# Nanobody design against a pentatricopeptide repeat protein

The target was a pentatricopeptide repeat-containing protein from Pentapetalae.

Target sequence, possibly a single domain: MELFCSLPNKGLQPDVWTYNIMIKGLCKERLTNEACILLEQIDGNCCPPNDVTYNTIIKGLLQNNETSKAMKYLQMMVGKGFLTDATIAAMCVDMLSADKIEKNV

Starting nanobody, numbered sequentially like the target: QVQLVESGGGLVQAGDSLRLSCAASGRTFSIYVMGWFRQAPGKERERVASIDGYSGSTDYADSVKGRFTISRDNAKRTLYLQMNTLKPEDTAVYYCAAVSFTSEKYWGQGTQVTVSS

In silico complex, binder last:
Amino acid sequence: MELFCSLPNKGLQPDVWTYNIMIKGLCKERLTNEACILLEQIDGNCCPPNDVTYNTIIKGLLQNNETSKAMKYLQMMVGKGFLTDATIAAMCVDMLSADKIEKNV
Amino acid sequence: QVQLVESGGGLVQAGDSLRLSCAASGRTFSIYVMGWFRQAPGKERERVASIDGYSGSTDYADSVKGRFTISRDNAKRTLYLQMNTLKPEDTAVYYCAAVSFTSEKYWGQGTQVTVSS
């Protein structure tokens, strides 16, 4: 049986669309720990995360310089077969612009 | 570990084309994204183009859109940058770079591209 949360079917329970908006807002406010906690809470309840959920939190973490956390979620996302947003790849490459070039010779 | 080696740079005239290659070796299966960067004398290093190793999605800097094309050959483990309609402002050292799923960053040694008027 597939479990989902819908306002019309479940009273006042938020759906995955509402949670995705909340995650995006938390990341914009630099509350990335709260966004991660929210994602873990919806993963353990009737609103499992979808590809938009993962893409949203990964972009938010990258924008807040939490690269290790972002790559962890990205690896989980790819392992689940979800489609990645092309922006994530571009953001990862942009982080290289600030990287120091190894001393040669 | 991943090793990246660029080739294909040189001296060309404005309007010419040039194709850069980046041979990747080692644990290349761990690479998430690859790209090309360039650094002109006296300027900051800038992103030129990138490609997602998982989805194949590409992205380009505005200054090269329509002129440059990034691609890869997974069988040869080689990344390419086709540079068409070259301009003197494209003169730079071009670097191949990659990011792994464990956030490790890899750089090639660079290849010089010089475009004369």

The structures were computed rather than measured, and every effect on binding is a judgement drawn from the modelled interface.

## Side chains of CDR2 and CDR3

The first candidate, Tyr54Gln, was predicted to strengthen binding. Both the old and the new CDR2 side chain rested against target Val78, so the contacts did not explain the gain. A flexible amide may have suited this spot, beside a target loop, better than a rigid ring. This candidate became the template, the design on which further swaps were made.

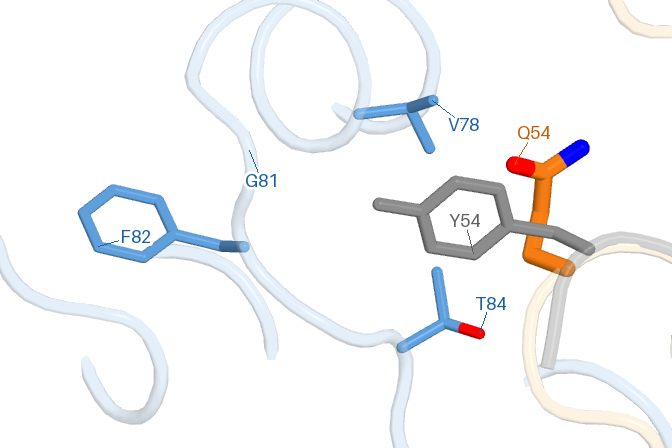
Tyr54Gln near target Val78, Phe82 and Thr84, with the old side chain gray, the new one orange and target residues blue. Only one of the repeated predictions is pictured each time, with dashes for its possible hydrogen bonds; the discussion ignores those that don't recur across predictions.

Ser103Ala + Glu104Gly came out ahead in the prediction. In CDR3, serine 103 had only grazed target Thr67, Ser68 and Met71, whereas alanine settled against Thr67 and Met71, a plausible place for a nonpolar methyl group. Position 104 made no lasting contact in either form, and binder Glu44 gained a salt bridge to target Lys100. Neither swap could be credited alone, and both entered the template.

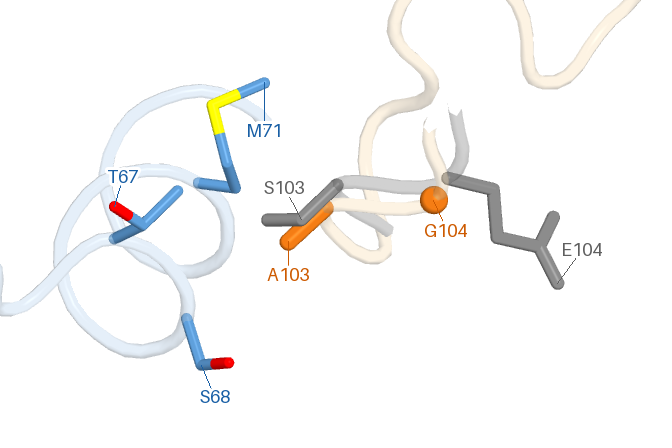
Ser103Ala + Glu104Gly with target Thr67, Ser68 and Met71.

Lys105Arg was predicted to weaken binding. The CDR3 lysine had lain against target Leu96 and Asp99, forming a salt bridge with the latter. Arginine kept the bridge and the Leu96 contact but no longer packed against Asp99, so its broader tip may have fitted less closely. The template kept lysine.

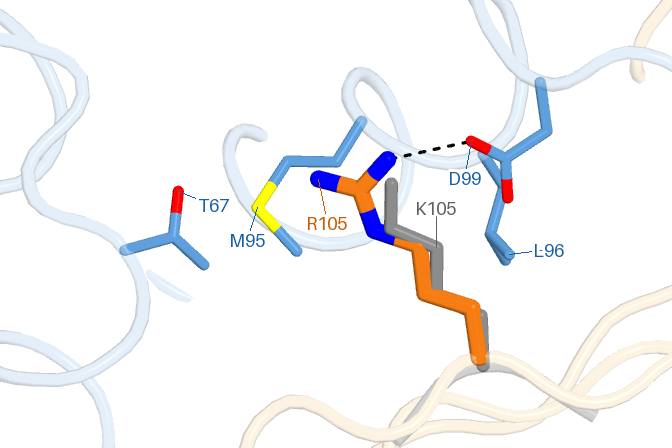
Lys105Arg with target Met95, Leu96 and Asp99.

## CDR1 and the neighbouring loops

Tyr32Gln + Ser50Gly + Phe101Leu fell far behind in the prediction. In the template, Tyr32 of CDR1 nestled among target Met71, Leu74, Ile88, Ala89 and Cys92 and hydrogen-bonded to the Ala89 backbone. Binder Ser50 touched target Val93, while binder Phe101 covered target Leu74, Gln75 and Val78. The candidate could not be placed reliably on the target. Removing two aromatic rings was a likely cause, though the three effects were inseparable.

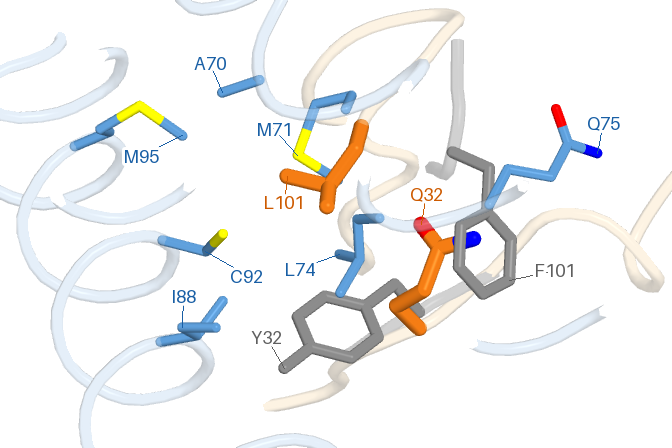
Tyr32Gln + Phe101Leu, overlaid on the template's pose, with target Met71, Leu74, Gln75 and Cys92.

Tyr32Ala was predicted to impair binding severely, and no dependable pose emerged. A methyl group could neither span the nonpolar patch from target Met71 to Cys92 nor supply a side-chain hydrogen bond. This single swap showed how heavily the modelled complex relied on the tyrosine.

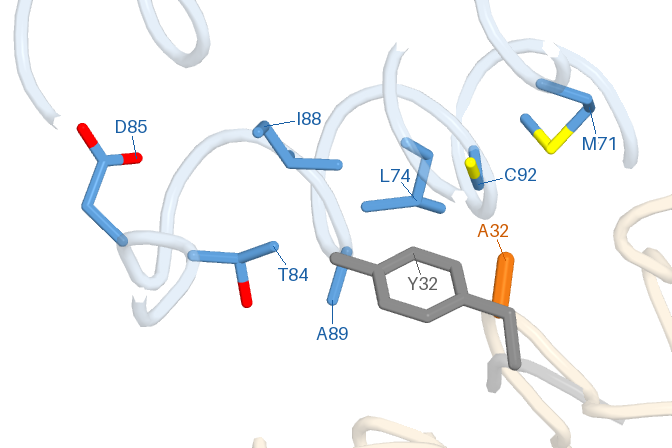
Tyr32Ala with target Met71, Leu74, Ile88, Ala89 and Cys92.

Ser100Asp left predicted binding essentially unchanged. Both CDR3 side chains merely brushed target Met71, which probably explained why the added charge was tolerated. The Glu44 salt bridge to target Lys100 disappeared, as did a contact between binder Val99 and target Cys92, without evident cost. The swap was not carried forward.

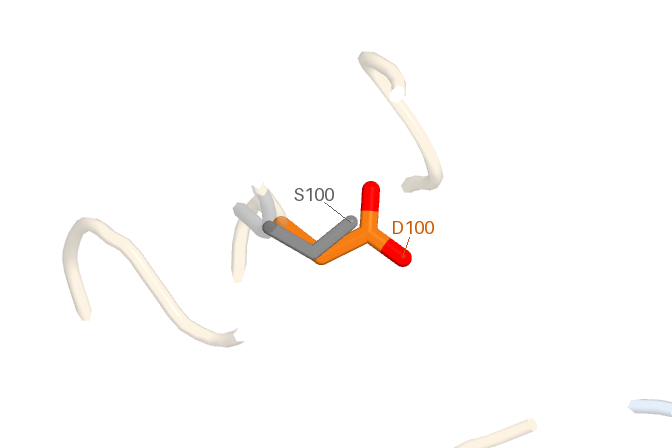
Ser100Asp, with no target residue near enough to be drawn.

With Tyr32Ser, predicted binding weakened sharply and the nanobody's placement became uncertain. Serine retained a hydroxyl, but on a side chain presumably too short to reach the backbone of target Ala89 or cover the surrounding nonpolar residues.

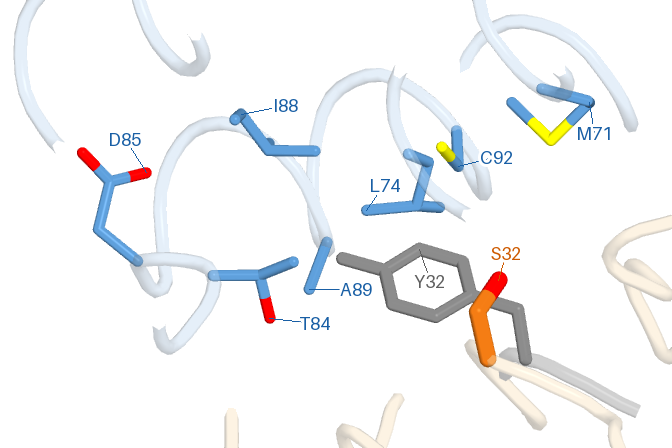
Tyr32Ser with target Met71, Leu74, Ile88 and Ala89.

Asp52Ile + Gln54Tyr + Lys105Arg came out far behind in the prediction. The template's Asp52, in CDR2, had leaned on target Ala89, with Gln54 on target Val78 and Lys105 paired with target Asp99. No reliable pose remained for comparison. Tyrosine 54 and arginine 105 had each been the less favored choice already, so the loss could not be assigned to isoleucine from this candidate alone.

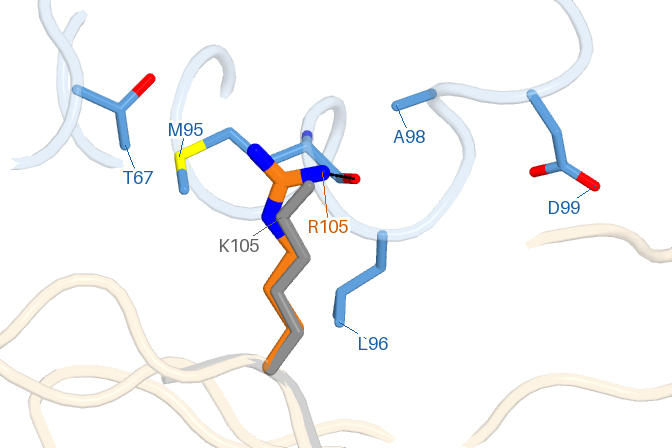
The Lys105Arg swap with target Met95, Leu96 and Asp99.

Tyr32Val + Asp52Ser was predicted to weaken binding. Valine held on to target Leu74 and Cys92 but gave up Met71, Ile88, Ala89 and the hydrogen bond, while serine 52 lost touch with the target. Binder Val33 picked up target Cys92, and binder Ser50 left target Val93. A small hydrophobic residue apparently did part of the tyrosine's job, though the contacts did not establish why this pair suffered less than the earlier Tyr32 replacements.

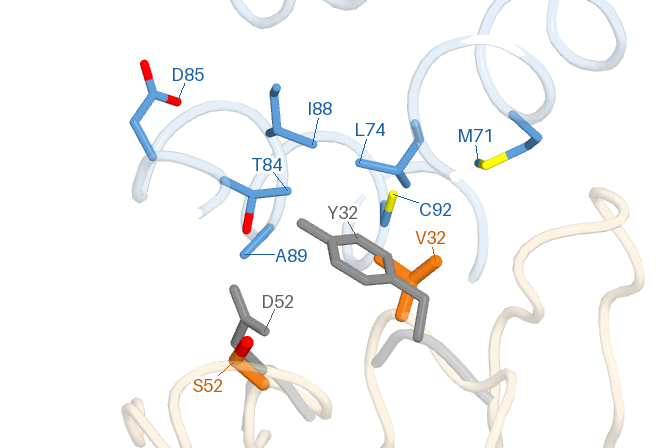
Tyr32Val + Asp52Ser with target Leu74, Ile88, Ala89 and Cys92.

Tyr32Arg was predicted to weaken binding greatly and gave no trustworthy pose. Arginine had length and hydrogen-bond donors, but it would have brought a charge among target Met71, Leu74 and Ile88, a poor substitute for an aromatic ring.

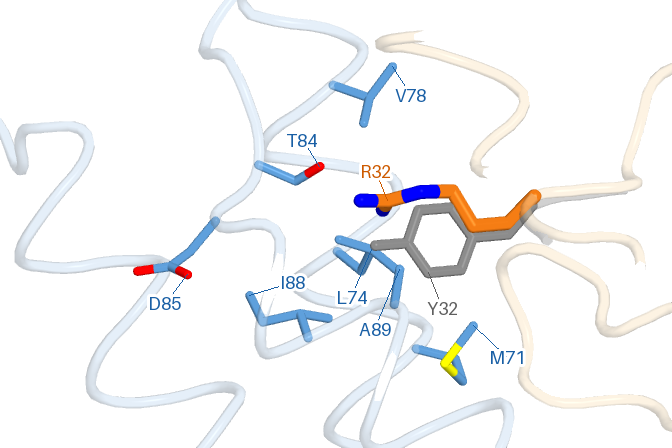
Tyr32Arg, overlaid on the template's pose, with target Met71, Leu74, Ile88 and Ala89.

The prediction put Asp52Ser + Ala103Met + Lys105Arg behind the template. Serine 52 only skimmed target Ala89, methionine 103 met the same target Thr67 and Met71 as alanine, and arginine 105 preserved the lysine's contacts. Binder Tyr32 gained a hydrogen bond to target Thr84 but lost Met71, and binder Ala97 lost target Leu96. These mixed shifts singled out no one swap.

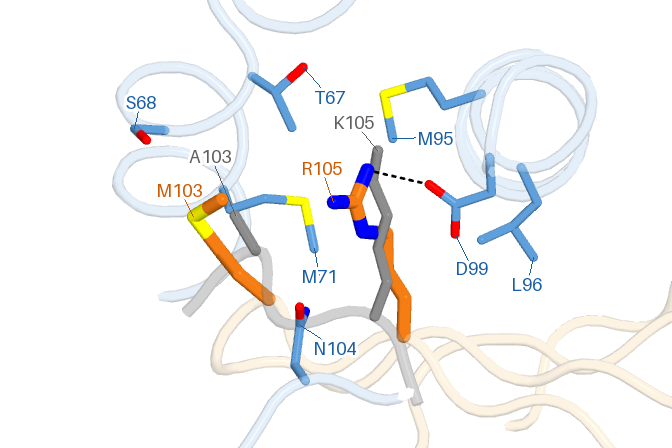
Ala103Met + Lys105Arg with target Thr67, Met71, Leu96 and Asp99.

Tyr32Phe + Val33Glu + Asp52Gln was predicted to impair binding heavily, leaving the pose unresolved. Phenylalanine lacked the tyrosine's hydroxyl, glutamate put a charge where CDR1's Val33 had met target Val93, and glutamine lengthened the side chain beside target Ala89. Any of these could have contributed, so the value of the hydroxyl itself remained open.

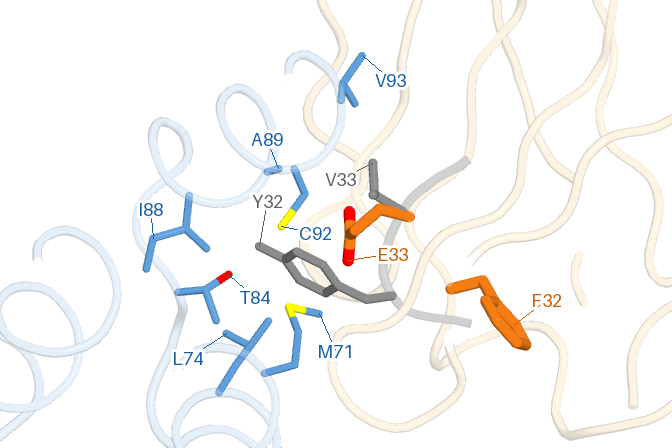
Tyr32Phe + Val33Glu, overlaid on the template's pose, with target Leu74, Ala89, Cys92 and Val93.

## The face of the target's helices

Val99Phe was predicted to improve binding. The CDR3 valine had reached target Cys92 and Leu96; phenylalanine kept both and added Met71 and Met95. The larger ring seemed to fill a nonpolar space between two helices, where flexible methionines could accommodate it. This candidate became the template.

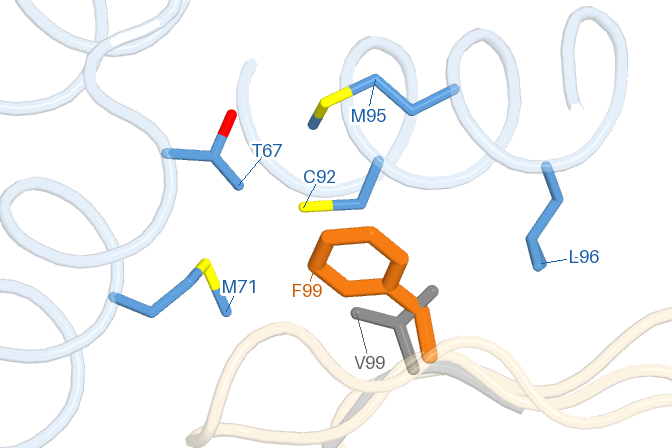
Val99Phe with target Met71, Cys92, Met95 and Leu96.

Asp52Ile landed far behind in the prediction, without a credible pose. Although the aspartate's only steady partner was the nonpolar target Ala89, a hydrophobic replacement did not help. The branched side chain may have crowded the interface or disturbed CDR2, but that one contact did not account for so large a loss.

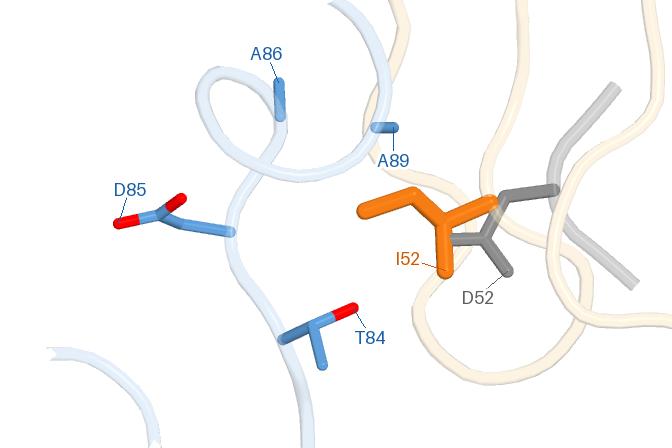
Asp52Ile with target Thr84, Asp85, Ala86 and Ala89.

For Gly35Ile, the prediction was much weaker binding, again with no settled placement. The glycine, at the end of CDR1, had made no lasting target contact. Its lack of a side chain may have left room for target Val93 and Leu96 to approach the nanobody.

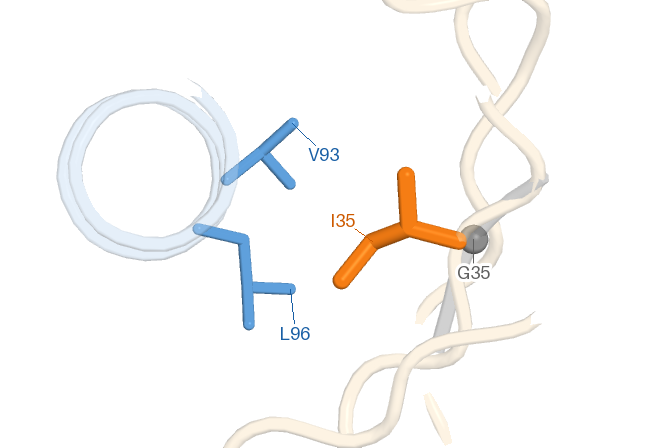
Gly35Ile, overlaid on the template's pose, with target Val93 and Leu96.

Tyr32Leu was predicted to weaken binding drastically. Leucine retained only target Leu74, forfeiting the rest of the patch and the tyrosine's hydrogen bonds to Thr84 and the Ala89 backbone. Binder Gln54 shifted from target Val78 to Leu83 and Thr84, and binder Phe99 lost target Leu96. Hydrophobicity alone evidently could not replace the tyrosine's shape and polar tip.

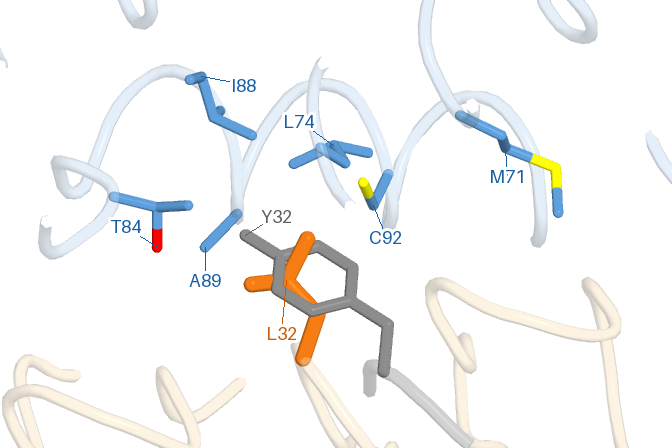
Tyr32Leu with target Met71, Leu74, Thr84 and Ala89.

Gln54Tyr + Phe99Val came out behind in the prediction. Tyrosine 54 still met target Val78, while valine 99 touched target Cys92, Met95 and Leu96 but fell short of Met71. The result agreed with the earlier single swaps at both positions, and the template kept glutamine and phenylalanine.

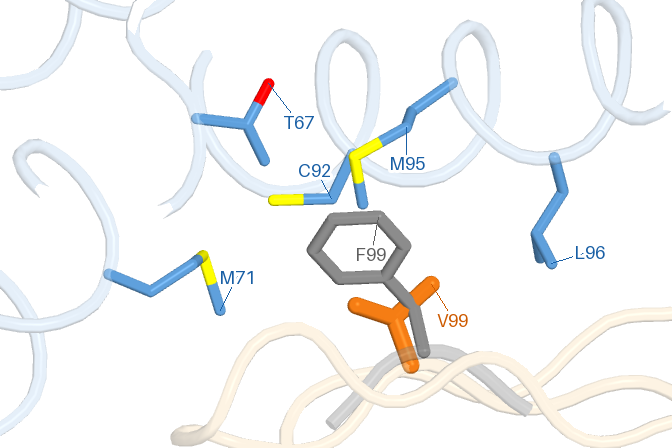
The Phe99Val swap with target Met71, Cys92, Met95 and Leu96.

## Along the helix from target Ala86 to Leu96

Ser50His + Ser57Arg + Lys105Arg was predicted to strengthen binding. In CDR2, histidine 50 kept the contact with target Val93, and arginine 57 reached target Ala86, which serine had not held in the template. Binder Gln54 gained a hydrogen bond to target Thr84. Arginine 105 stayed on target Leu96 but lost the Asp99 salt bridge. Since Lys105Arg alone had been unfavorable, the gain more plausibly came from CDR2, though neither swap there was isolated. All three entered the template.

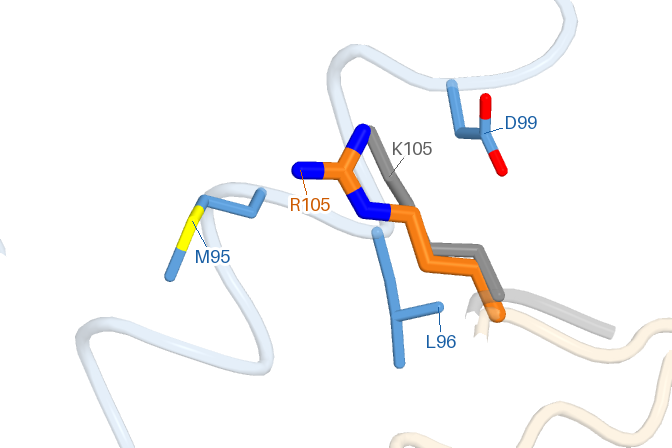
The Lys105Arg swap with target Met95, Leu96 and Asp99.

Gly35Ile + Asp52Ile trailed far behind in the prediction. Isoleucine 35 touched target Leu96, which glycine had not, and isoleucine 52 kept target Ala89. However, binder Tyr32 lost target Met71 and its hydrogen bond to the Ala89 backbone, and binder Val33 lost target Val93. The added bulk seemed to displace more valuable interactions, consistent with the poor showing of each swap alone.

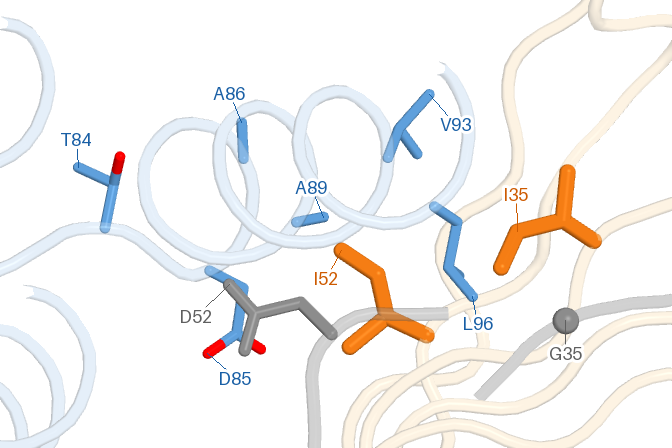
Gly35Ile + Asp52Ile with target Ala86, Ala89, Val93 and Leu96.

## The interface as a whole

The best design carried Ser50His + Tyr54Gln + Ser57Arg + Val99Phe + Ser103Ala + Glu104Gly + Lys105Arg. It came out far ahead of the starting nanobody in the prediction, although its modelled interface was only moderately certain.

Final sequence: QVQLVESGGGLVQAGDSLRLSCAASGRTFSIYVMGWFRQAPGKERERVAHIDGQSGRTDYADSVKGRFTISRDNAKRTLYLQMNTLKPEDTAVYYCAAFSFTAGRYWGQGTQVTVSS

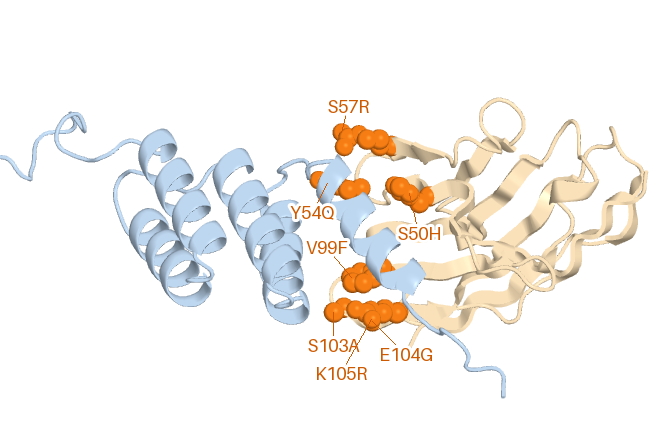
The final complex, with the target pale blue, the nanobody pale orange and the side chains that differ from the start as orange spheres.

The predictions favored aromatic side chains on the target's nonpolar helical face. Binder Tyr32 was the clearest requirement, covering target Met71, Leu74, Ile88, Ala89 and Cys92 while hydrogen-bonding to Thr84 and the Ala89 backbone. Phenylalanine was preferred to valine at binder position 99, against target Met71, Cys92, Met95 and Leu96. Binder Phe101 covered target Leu74 to Val78, and binder Phe37 and Trp107 met target Leu96, though none of these three was changed alone.

Around that core, the predictions favored polar residues in CDR2. Binder Gln54 ended with hydrogen bonds to the target loop at Phe82 and Thr84, and Asp52 was best retained. Binder His50 with Arg57, and Ala103 with Gly104, were supported only as parts of combinations, while Arg105 had no support on its own.

The changes to avoid, by these predictions, were small, aliphatic or charged replacements for binder Tyr32, and branched bulk at binder positions 35 and 52, where even a new nonpolar contact did not make up for disturbing the core.